# Side-chain substitutions in a minibinder for a Paenibacillus thioesterase family protein

The starting design was a 66-residue minibinder that had no well-defined predicted position on its target, a thioesterase family protein from Paenibacillus.

Target sequence: MTLDNEAYSVIHKRIYFKNTDAGGVVYFGNVCEFIEAGCTEWLRMHALSLKEMLDQHHIFFVMKKVEIDFLHPVYYDESIEIRTSVKRIMHYWIDFHTEIRVNGDTRYVAGNRMVPVDLLTKKPAAIPEEVYAAVKGVCRV

Starting binder sequence: GRENIEEVILTRLENGEAVVEARFRSDKGREEIEKLLEELKGAYQELEFDSPEEAIELFFKFVDDL

Predicted structure:
Amino acid sequence: MTLDNEAYSVIHKRIYFKNTDAGGVVYFGNVCEFIEAGCTEWLRMHALSLKEMLDQHHIFFVMKKVEIDFLHPVYYDESIEIRTSVKRIMHYWIDFHTEIRVNGDTRYVAGNRMVPVDLLTKKPAAIPEEVYAAVKGVCRV
Amino acid sequence: GRENIEEVILTRLENGEAVVEARFRSDKGREEIEKLLEELKGAYQELEFDSPEEAIELFFKFVDDL
Repeated sequence: MTLDNEAYSVIHKRIYFKNTDAGGVVYFGNVCEFIEAGCTEWLRMHALSLKEMLDQHHIFFVMKKVEIDFLHPVYYDESIEIRTSVKRIMHYWIDFHTEIRVNGDTRYVAGNRMVPVDLLTKKPAAIPEEVYAAVKGVCRV
Repeated sequence: GRENIEEVILTRLENGEAVVEARFRSDKGREEIEKLLEELKGAYQELEFDSPEEAIELFFKFVDDL
């Protein structure tokens, strides 16, 4: 249980057949898509959208690593809540935390690292100062 | 900012561990710069830069913003 509900994003999504295996359980490869969507909406809500960062700063983010704990299955036709927060921000990357819940029950827990990359050089880039400041302003890290 | 830093040296040991060394001209702003040096060490450890100079260039951009 956590008391820090101010700096998160929430996405609601219905699980369709395309998301599942033959047994009706979410195919684990789809979970990264859910995680990325949550991180994307978190940044849109609290800092700059990924499109704004691309257009204004010529950076895009890559997912450097993802760790997923599959605690309980998610099934066809269930509605999930993708709940995302920032675990840590540094000038060189952002670490996110994601919980995927059904009816308030946590089914998956994940952490991931997003690294800004310069569009032209494809090398590691800085988190833009306005993004860093915005995240620091809403997170107690 | 960077005027208080005389030199930054970034190396990688044979075991893969990153080491950062800095020589300061003064203690002005030193605490903030040392935090940025720890970030530089972690980034060089974890990310794939073509050279230490590339990573140090980003570090100095952050120092300039102090």

All structures were computed, and every effect came from comparing modelled interfaces rather than from measurement. Each step made one substitution in the working design, the best variant up to that point.

1. The first substitution, p.Asp65Asn, lay in the binder's second helix, where the aspartate had no contacts that could be assigned. Predicted affinity stayed about level, and the starting design was retained. Removing the negative charge left the binder's placement uncertain.

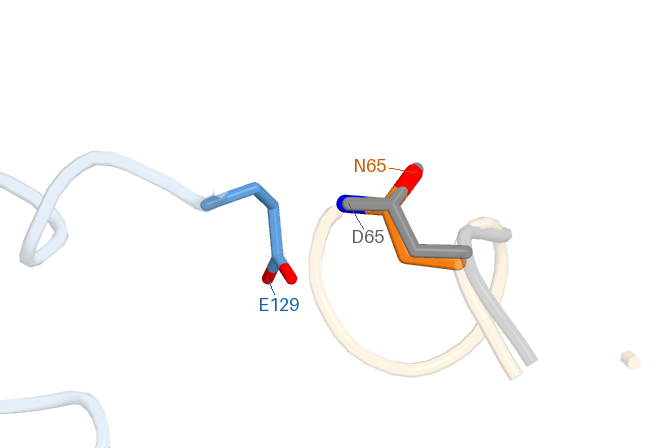
The p.Asp65Asn substitution beside target Glu129, with the old side chain in gray, the new one in orange and the target residue in blue. Only one of the repeated predictions is pictured each time, with dashes for its possible hydrogen bonds; the text counts only contacts that most of the models share.

2. In the first helix, p.Leu40Tyr replaced a leucine whose partners were likewise unknown. The change was predicted to impair binding and was dropped. The tyrosine variant had no dependable placement either, so contacts could not explain the loss.

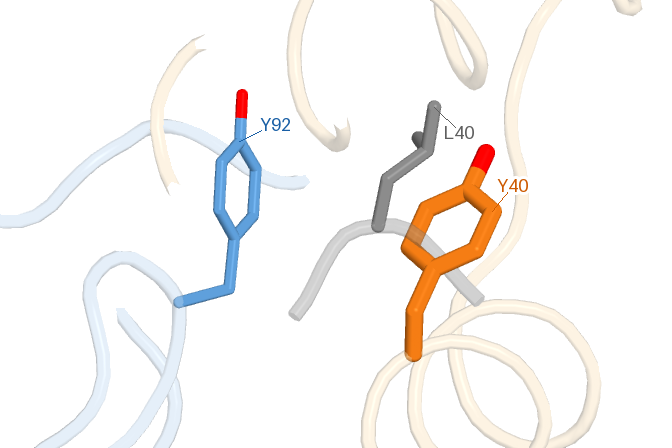
The p.Leu40Tyr substitution with target Tyr92.

3. With p.Asp65Ser, a small polar residue replaced the aspartate, which still had no defined partner. Predicted binding was essentially unchanged, and the starting design stayed. The complex remained unresolved, suggesting again that neutralizing this position was not enough.

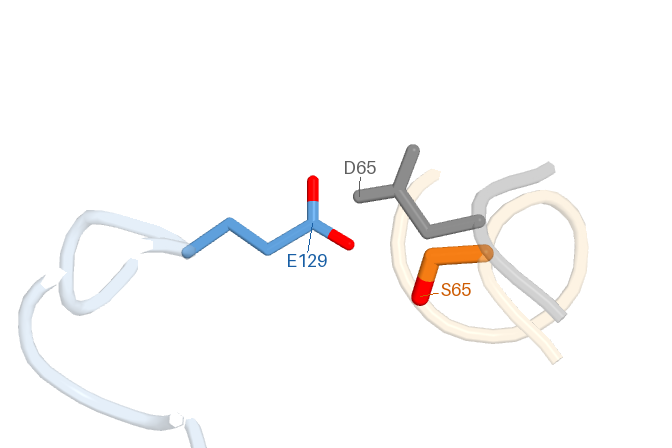
The p.Asp65Ser substitution with target Glu129.

4. Next, p.Gly42Glu put a side chain on a first-helix glycine with no assignable contacts. Predicted affinity rose, and this became the working design. The binder now took a clear position, with Glu42 forming a salt bridge to target Arg88 and resting against target Trp93. These contacts probably anchored it, and replacing a flexible glycine may also have steadied the helix.

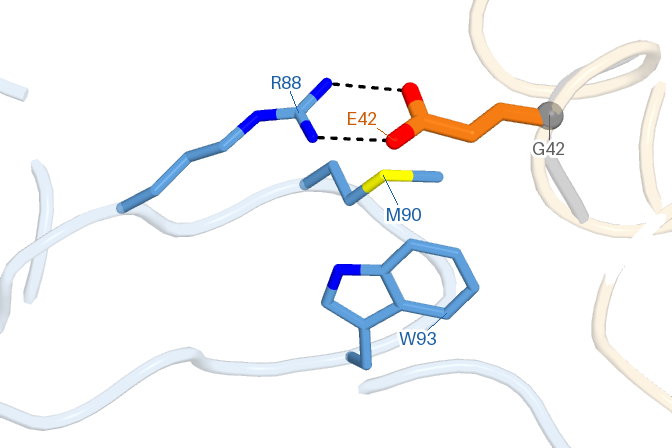
The p.Gly42Glu substitution with target Arg88, Met90 and Trp93.

5. One helical turn along, p.Glu46Val changed a glutamate that lay against target Trp93. It made little difference to predicted affinity and was not kept. Valine touched the same tryptophan, so that contact apparently needed no charge.

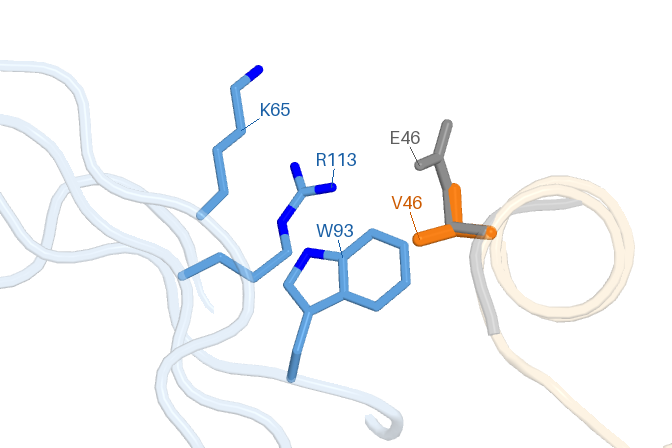
The p.Glu46Val substitution with the target's Lys65, Trp93 and Arg113.

6. In the loop between the helices, p.Leu47Trp enlarged a leucine that touched target Trp93, Val115 and Pro124. Predicted affinity held about steady, and leucine stayed. The tryptophan kept Val115 and Pro124 but traded Trp93 for target Lys64. Elsewhere, binder Ala43 met target Trp93, binder Glu46 formed a salt bridge with target Arg113, and binder Glu54 reached target Pro124. The interface seemed to accommodate the ring without net benefit.

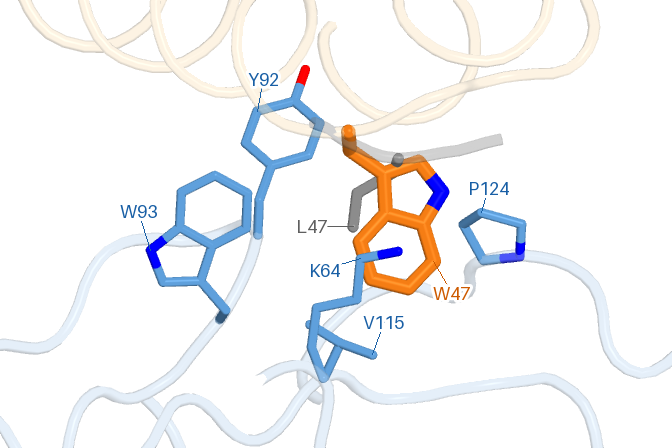
The p.Leu47Trp substitution with target Lys64, Tyr92, Trp93, Val115 and Pro124.

7. At the same position, p.Leu47Lys put a charge where leucine met target Trp93, Val115 and Pro124. Predicted affinity fell, and the variant was set aside. The binder could no longer be placed reliably. Since leucine and tryptophan both served here, this largely nonpolar patch probably needed a hydrophobic partner.

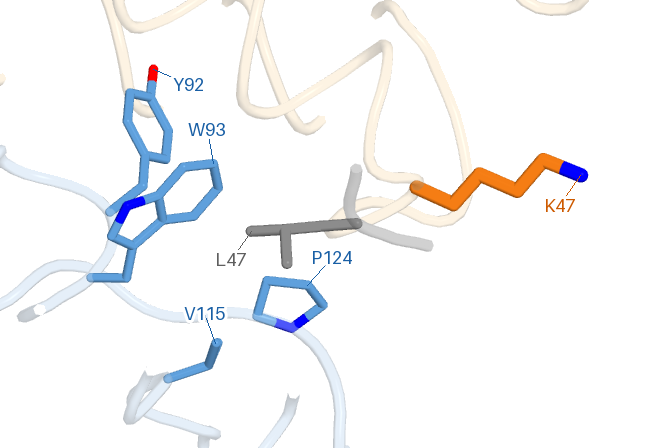
The p.Leu47Lys variant laid onto the earlier design's pose, with target Tyr92, Trp93, Val115 and Pro124.

8. Back in the first helix, p.Ala43Trp replaced an alanine that sat against target Tyr92. This was predicted to impair binding severely, so alanine remained. No clear binding arrangement survived, most likely because a space suited to a methyl group could not hold an indole ring.

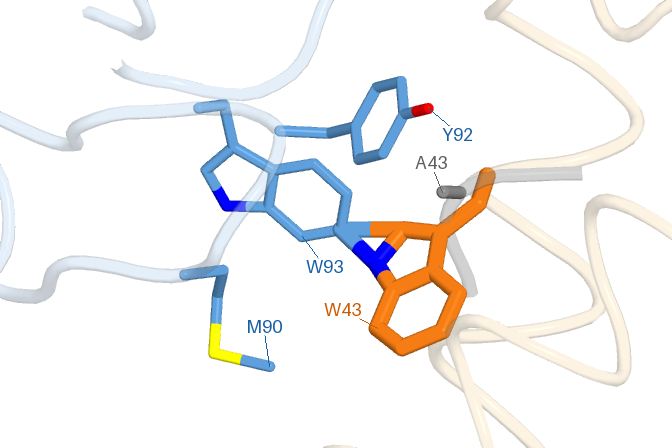
The p.Ala43Trp substitution with target Met90, Tyr92 and Trp93.

9. The substitution p.Asp65Arg reversed the charge of an aspartate that, in the working design, lay close to the similarly negative target Glu129. It was predicted to improve binding and was carried forward alongside Glu42. Arg65 hydrogen-bonded to the backbone of target Ile127 and lay against Glu129. Binder Leu58 also gained contact with target Ala125, and the backbone of binder Phe59 made a hydrogen bond to target Tyr92. Relief of repulsion may have helped, but the longer reach probably mattered too: asparagine and serine had brought no gain, although they were tried before the binder had a settled position.

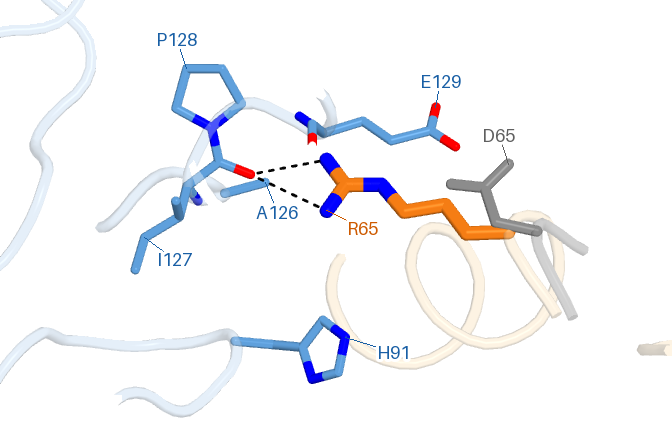
The p.Asp65Arg substitution with target His91, Ala126, Ile127, Pro128 and Glu129.

10. In the second helix, p.Leu58Tyr exchanged a leucine nestled against target Tyr92, Ala125 and Ala126. Predicted affinity fell sharply, and leucine was kept. Tyrosine held on to Tyr92 and Ala126 and hydrogen-bonded to the backbone of target Pro124, while binder Arg65 gained a salt bridge to target Glu129. However, the Ala125 contact disappeared, and binder Leu36, Phe49 and Glu54 parted from target His91, Pro124 and Lys123, respectively. The larger ring probably shifted the binder out of its close fit.

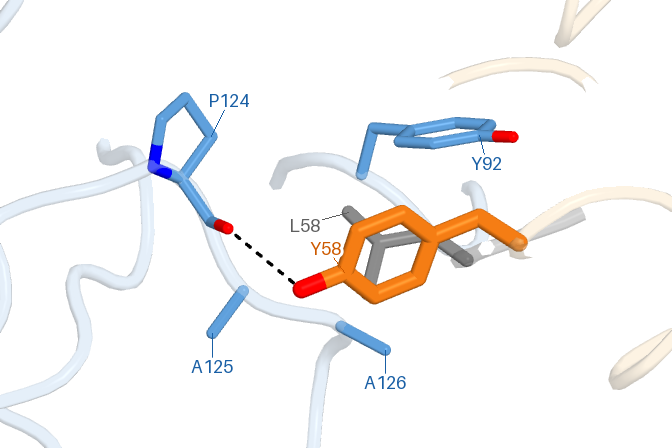
The p.Leu58Tyr substitution with target Tyr92, Pro124, Ala125 and Ala126.

11. With p.Glu42Asp, the side chain that paired with target Arg88 and touched target Trp93 became one carbon shorter. The result was a fall in predicted affinity, so glutamate stayed. Aspartate still touched Trp93 but lost the salt bridge, presumably for lack of reach. A new bridge between binder Arg65 and target Glu129 did not compensate.

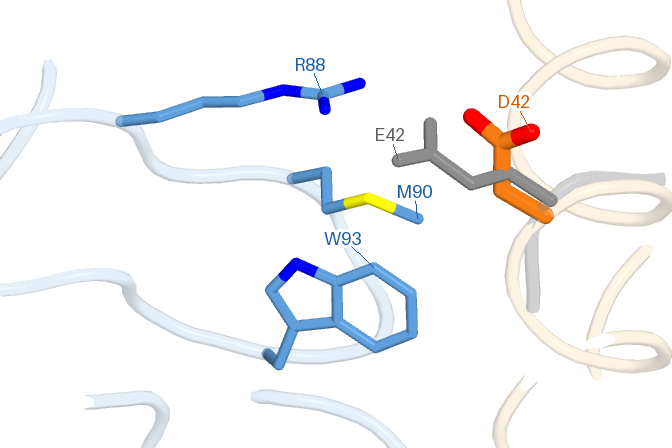
The p.Glu42Asp substitution with target Arg88, Met90 and Trp93.

12. Then p.Leu58Val shortened the leucine that contacted target Tyr92, Ala125 and Ala126. Predicted affinity fell steeply, and the working design stood. Valine reached only Tyr92, and binder Arg65 lost its hydrogen bond to target Ile127 while gaining the salt bridge to target Glu129. Together with the tyrosine result, this suggested a site closely matched to leucine's size and shape.

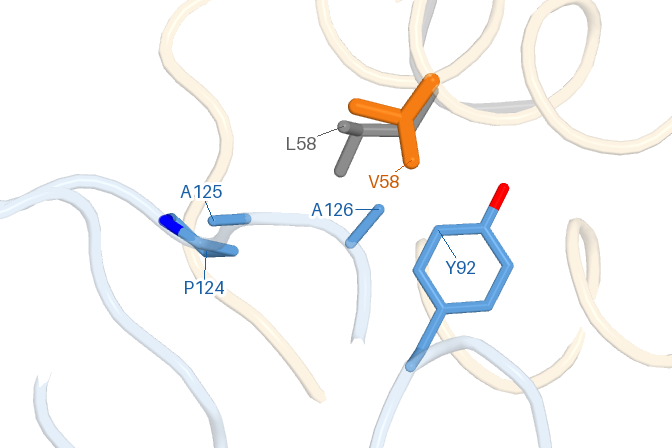
The p.Leu58Val substitution with target Tyr92, Pro124, Ala125 and Ala126.

13. In the loop, p.Phe49Ser replaced a ring that leaned on target Tyr92 and Pro124. The substitution was predicted to impair binding greatly and was discarded. The binder's position became uncertain, probably because a small polar serine could not supply the ring's nonpolar surface.

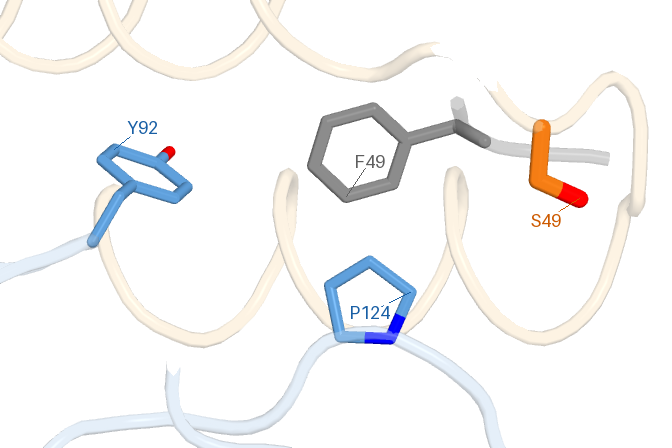
The p.Phe49Ser variant laid onto the earlier design's pose, with target Tyr92 and Pro124.

14. The substitution p.Glu42Gln placed a neutral amide where glutamate met target Arg88 and Trp93. Predicted affinity fell, and glutamate was again retained. Glutamine lost both partners and touched target Met90 instead. Taken with the aspartate result, this implied that the position needed charge and length together.

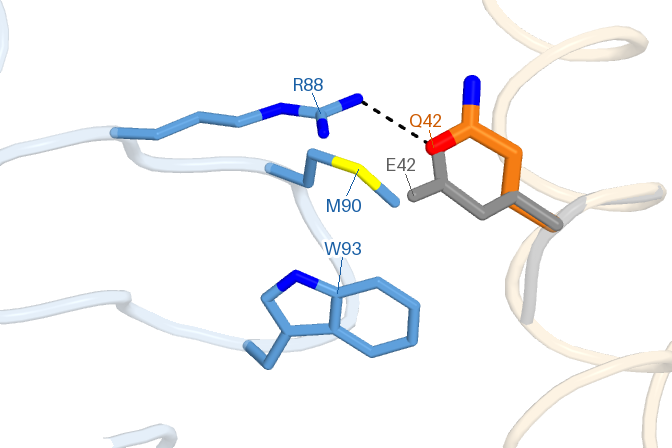
The p.Glu42Gln substitution with target Arg88, Met90 and Trp93.

15. In the first helix, p.Glu39His changed a glutamate that lay along target Met90, His91 and Tyr92 and hydrogen-bonded to both the backbone and side chain of His91. A large fall in predicted affinity followed, and the change was rejected. The variant had no trustworthy placement. Histidine's shorter, stiffer side chain probably could not reproduce those hydrogen bonds.

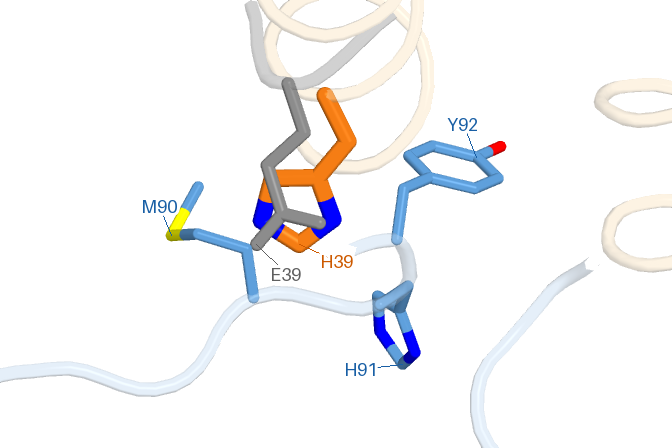
The p.Glu39His substitution with target Met90, His91 and Tyr92.

16. In the second helix, p.Phe62Ile replaced a ring in contact with target His91, Tyr92 and Ala126. Predicted affinity rose substantially, and isoleucine joined the working design. It touched the same residues, while binder Phe49 lost its contact with target Tyr92 and binder Phe59 lost its backbone hydrogen bond to that tyrosine. The contacts alone did not explain the gain, though a smaller hydrophobic side chain may have fitted with less strain.

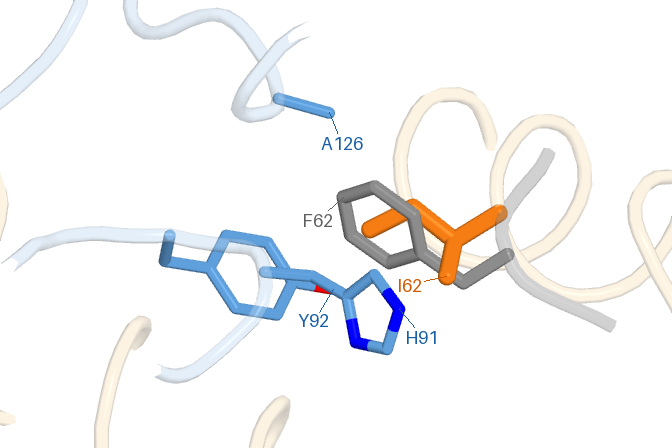
The p.Phe62Ile substitution with target His91, Tyr92 and Ala126.

17. With p.Ile62Gln, a polar side chain took the place of the isoleucine against target His91, Tyr92 and Ala126. This was predicted to impair binding markedly, so isoleucine stayed. Glutamine touched only His91. Binder Arg65 lost its hydrogen bond to target Ile127, and binder Asp50 replaced binder Glu54 in packing against target Lys123. The site seemed to favor a compact nonpolar group over either an amide or a large ring.

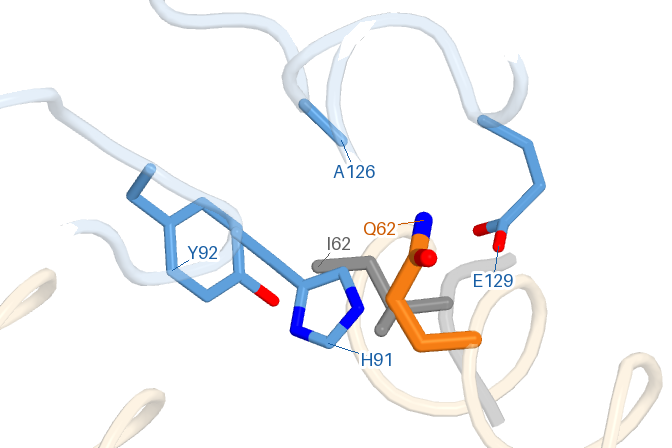
The p.Ile62Gln substitution with target His91, Tyr92, Ala126 and Glu129.

The best design overall came from step 16 and carried p.Gly42Glu + p.Phe62Ile + p.Asp65Arg. Its predicted affinity was far above that of the starting design, and its interface was modelled with confidence.

Final binder sequence: GRENIEEVILTRLENGEAVVEARFRSDKGREEIEKLLEELKEAYQELEFDSPEEAIELFFKIVDRL

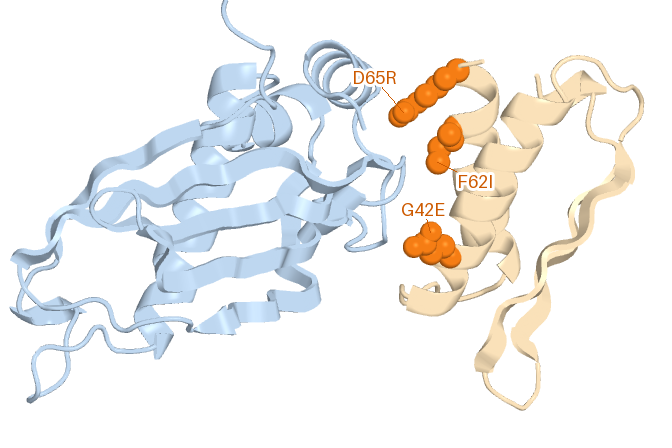
The whole final complex, with the target in pale blue, the binder in pale orange and the side chains that differ from the start as orange spheres.

What did this target want from a binder? The predictions favored a closely fitted nonpolar center against target His91 to Trp93 and Pro124 to Ala126. On the binder, that meant a small Ala43, a hydrophobic residue at 47, the ring of Phe49, leucine at 58 and a compact isoleucine at 62. Around this center they favored long, charged binder side chains: Glu39 hydrogen-bonding to target His91, Glu42 pairing with target Arg88, and Arg65 reaching the backbone of target Ile127. Binder position 46 was more tolerant, accepting glutamate or valine.

The predictions argued against bulky rings at binder positions 43, 58 and 62, polar replacements at 47, 49 and 62, shorter side chains at 42 and 58, loss of the charge at 42, histidine at 39 and tyrosine at 40. An extra salt bridge or hydrogen bond did not make up for disturbed packing in the center.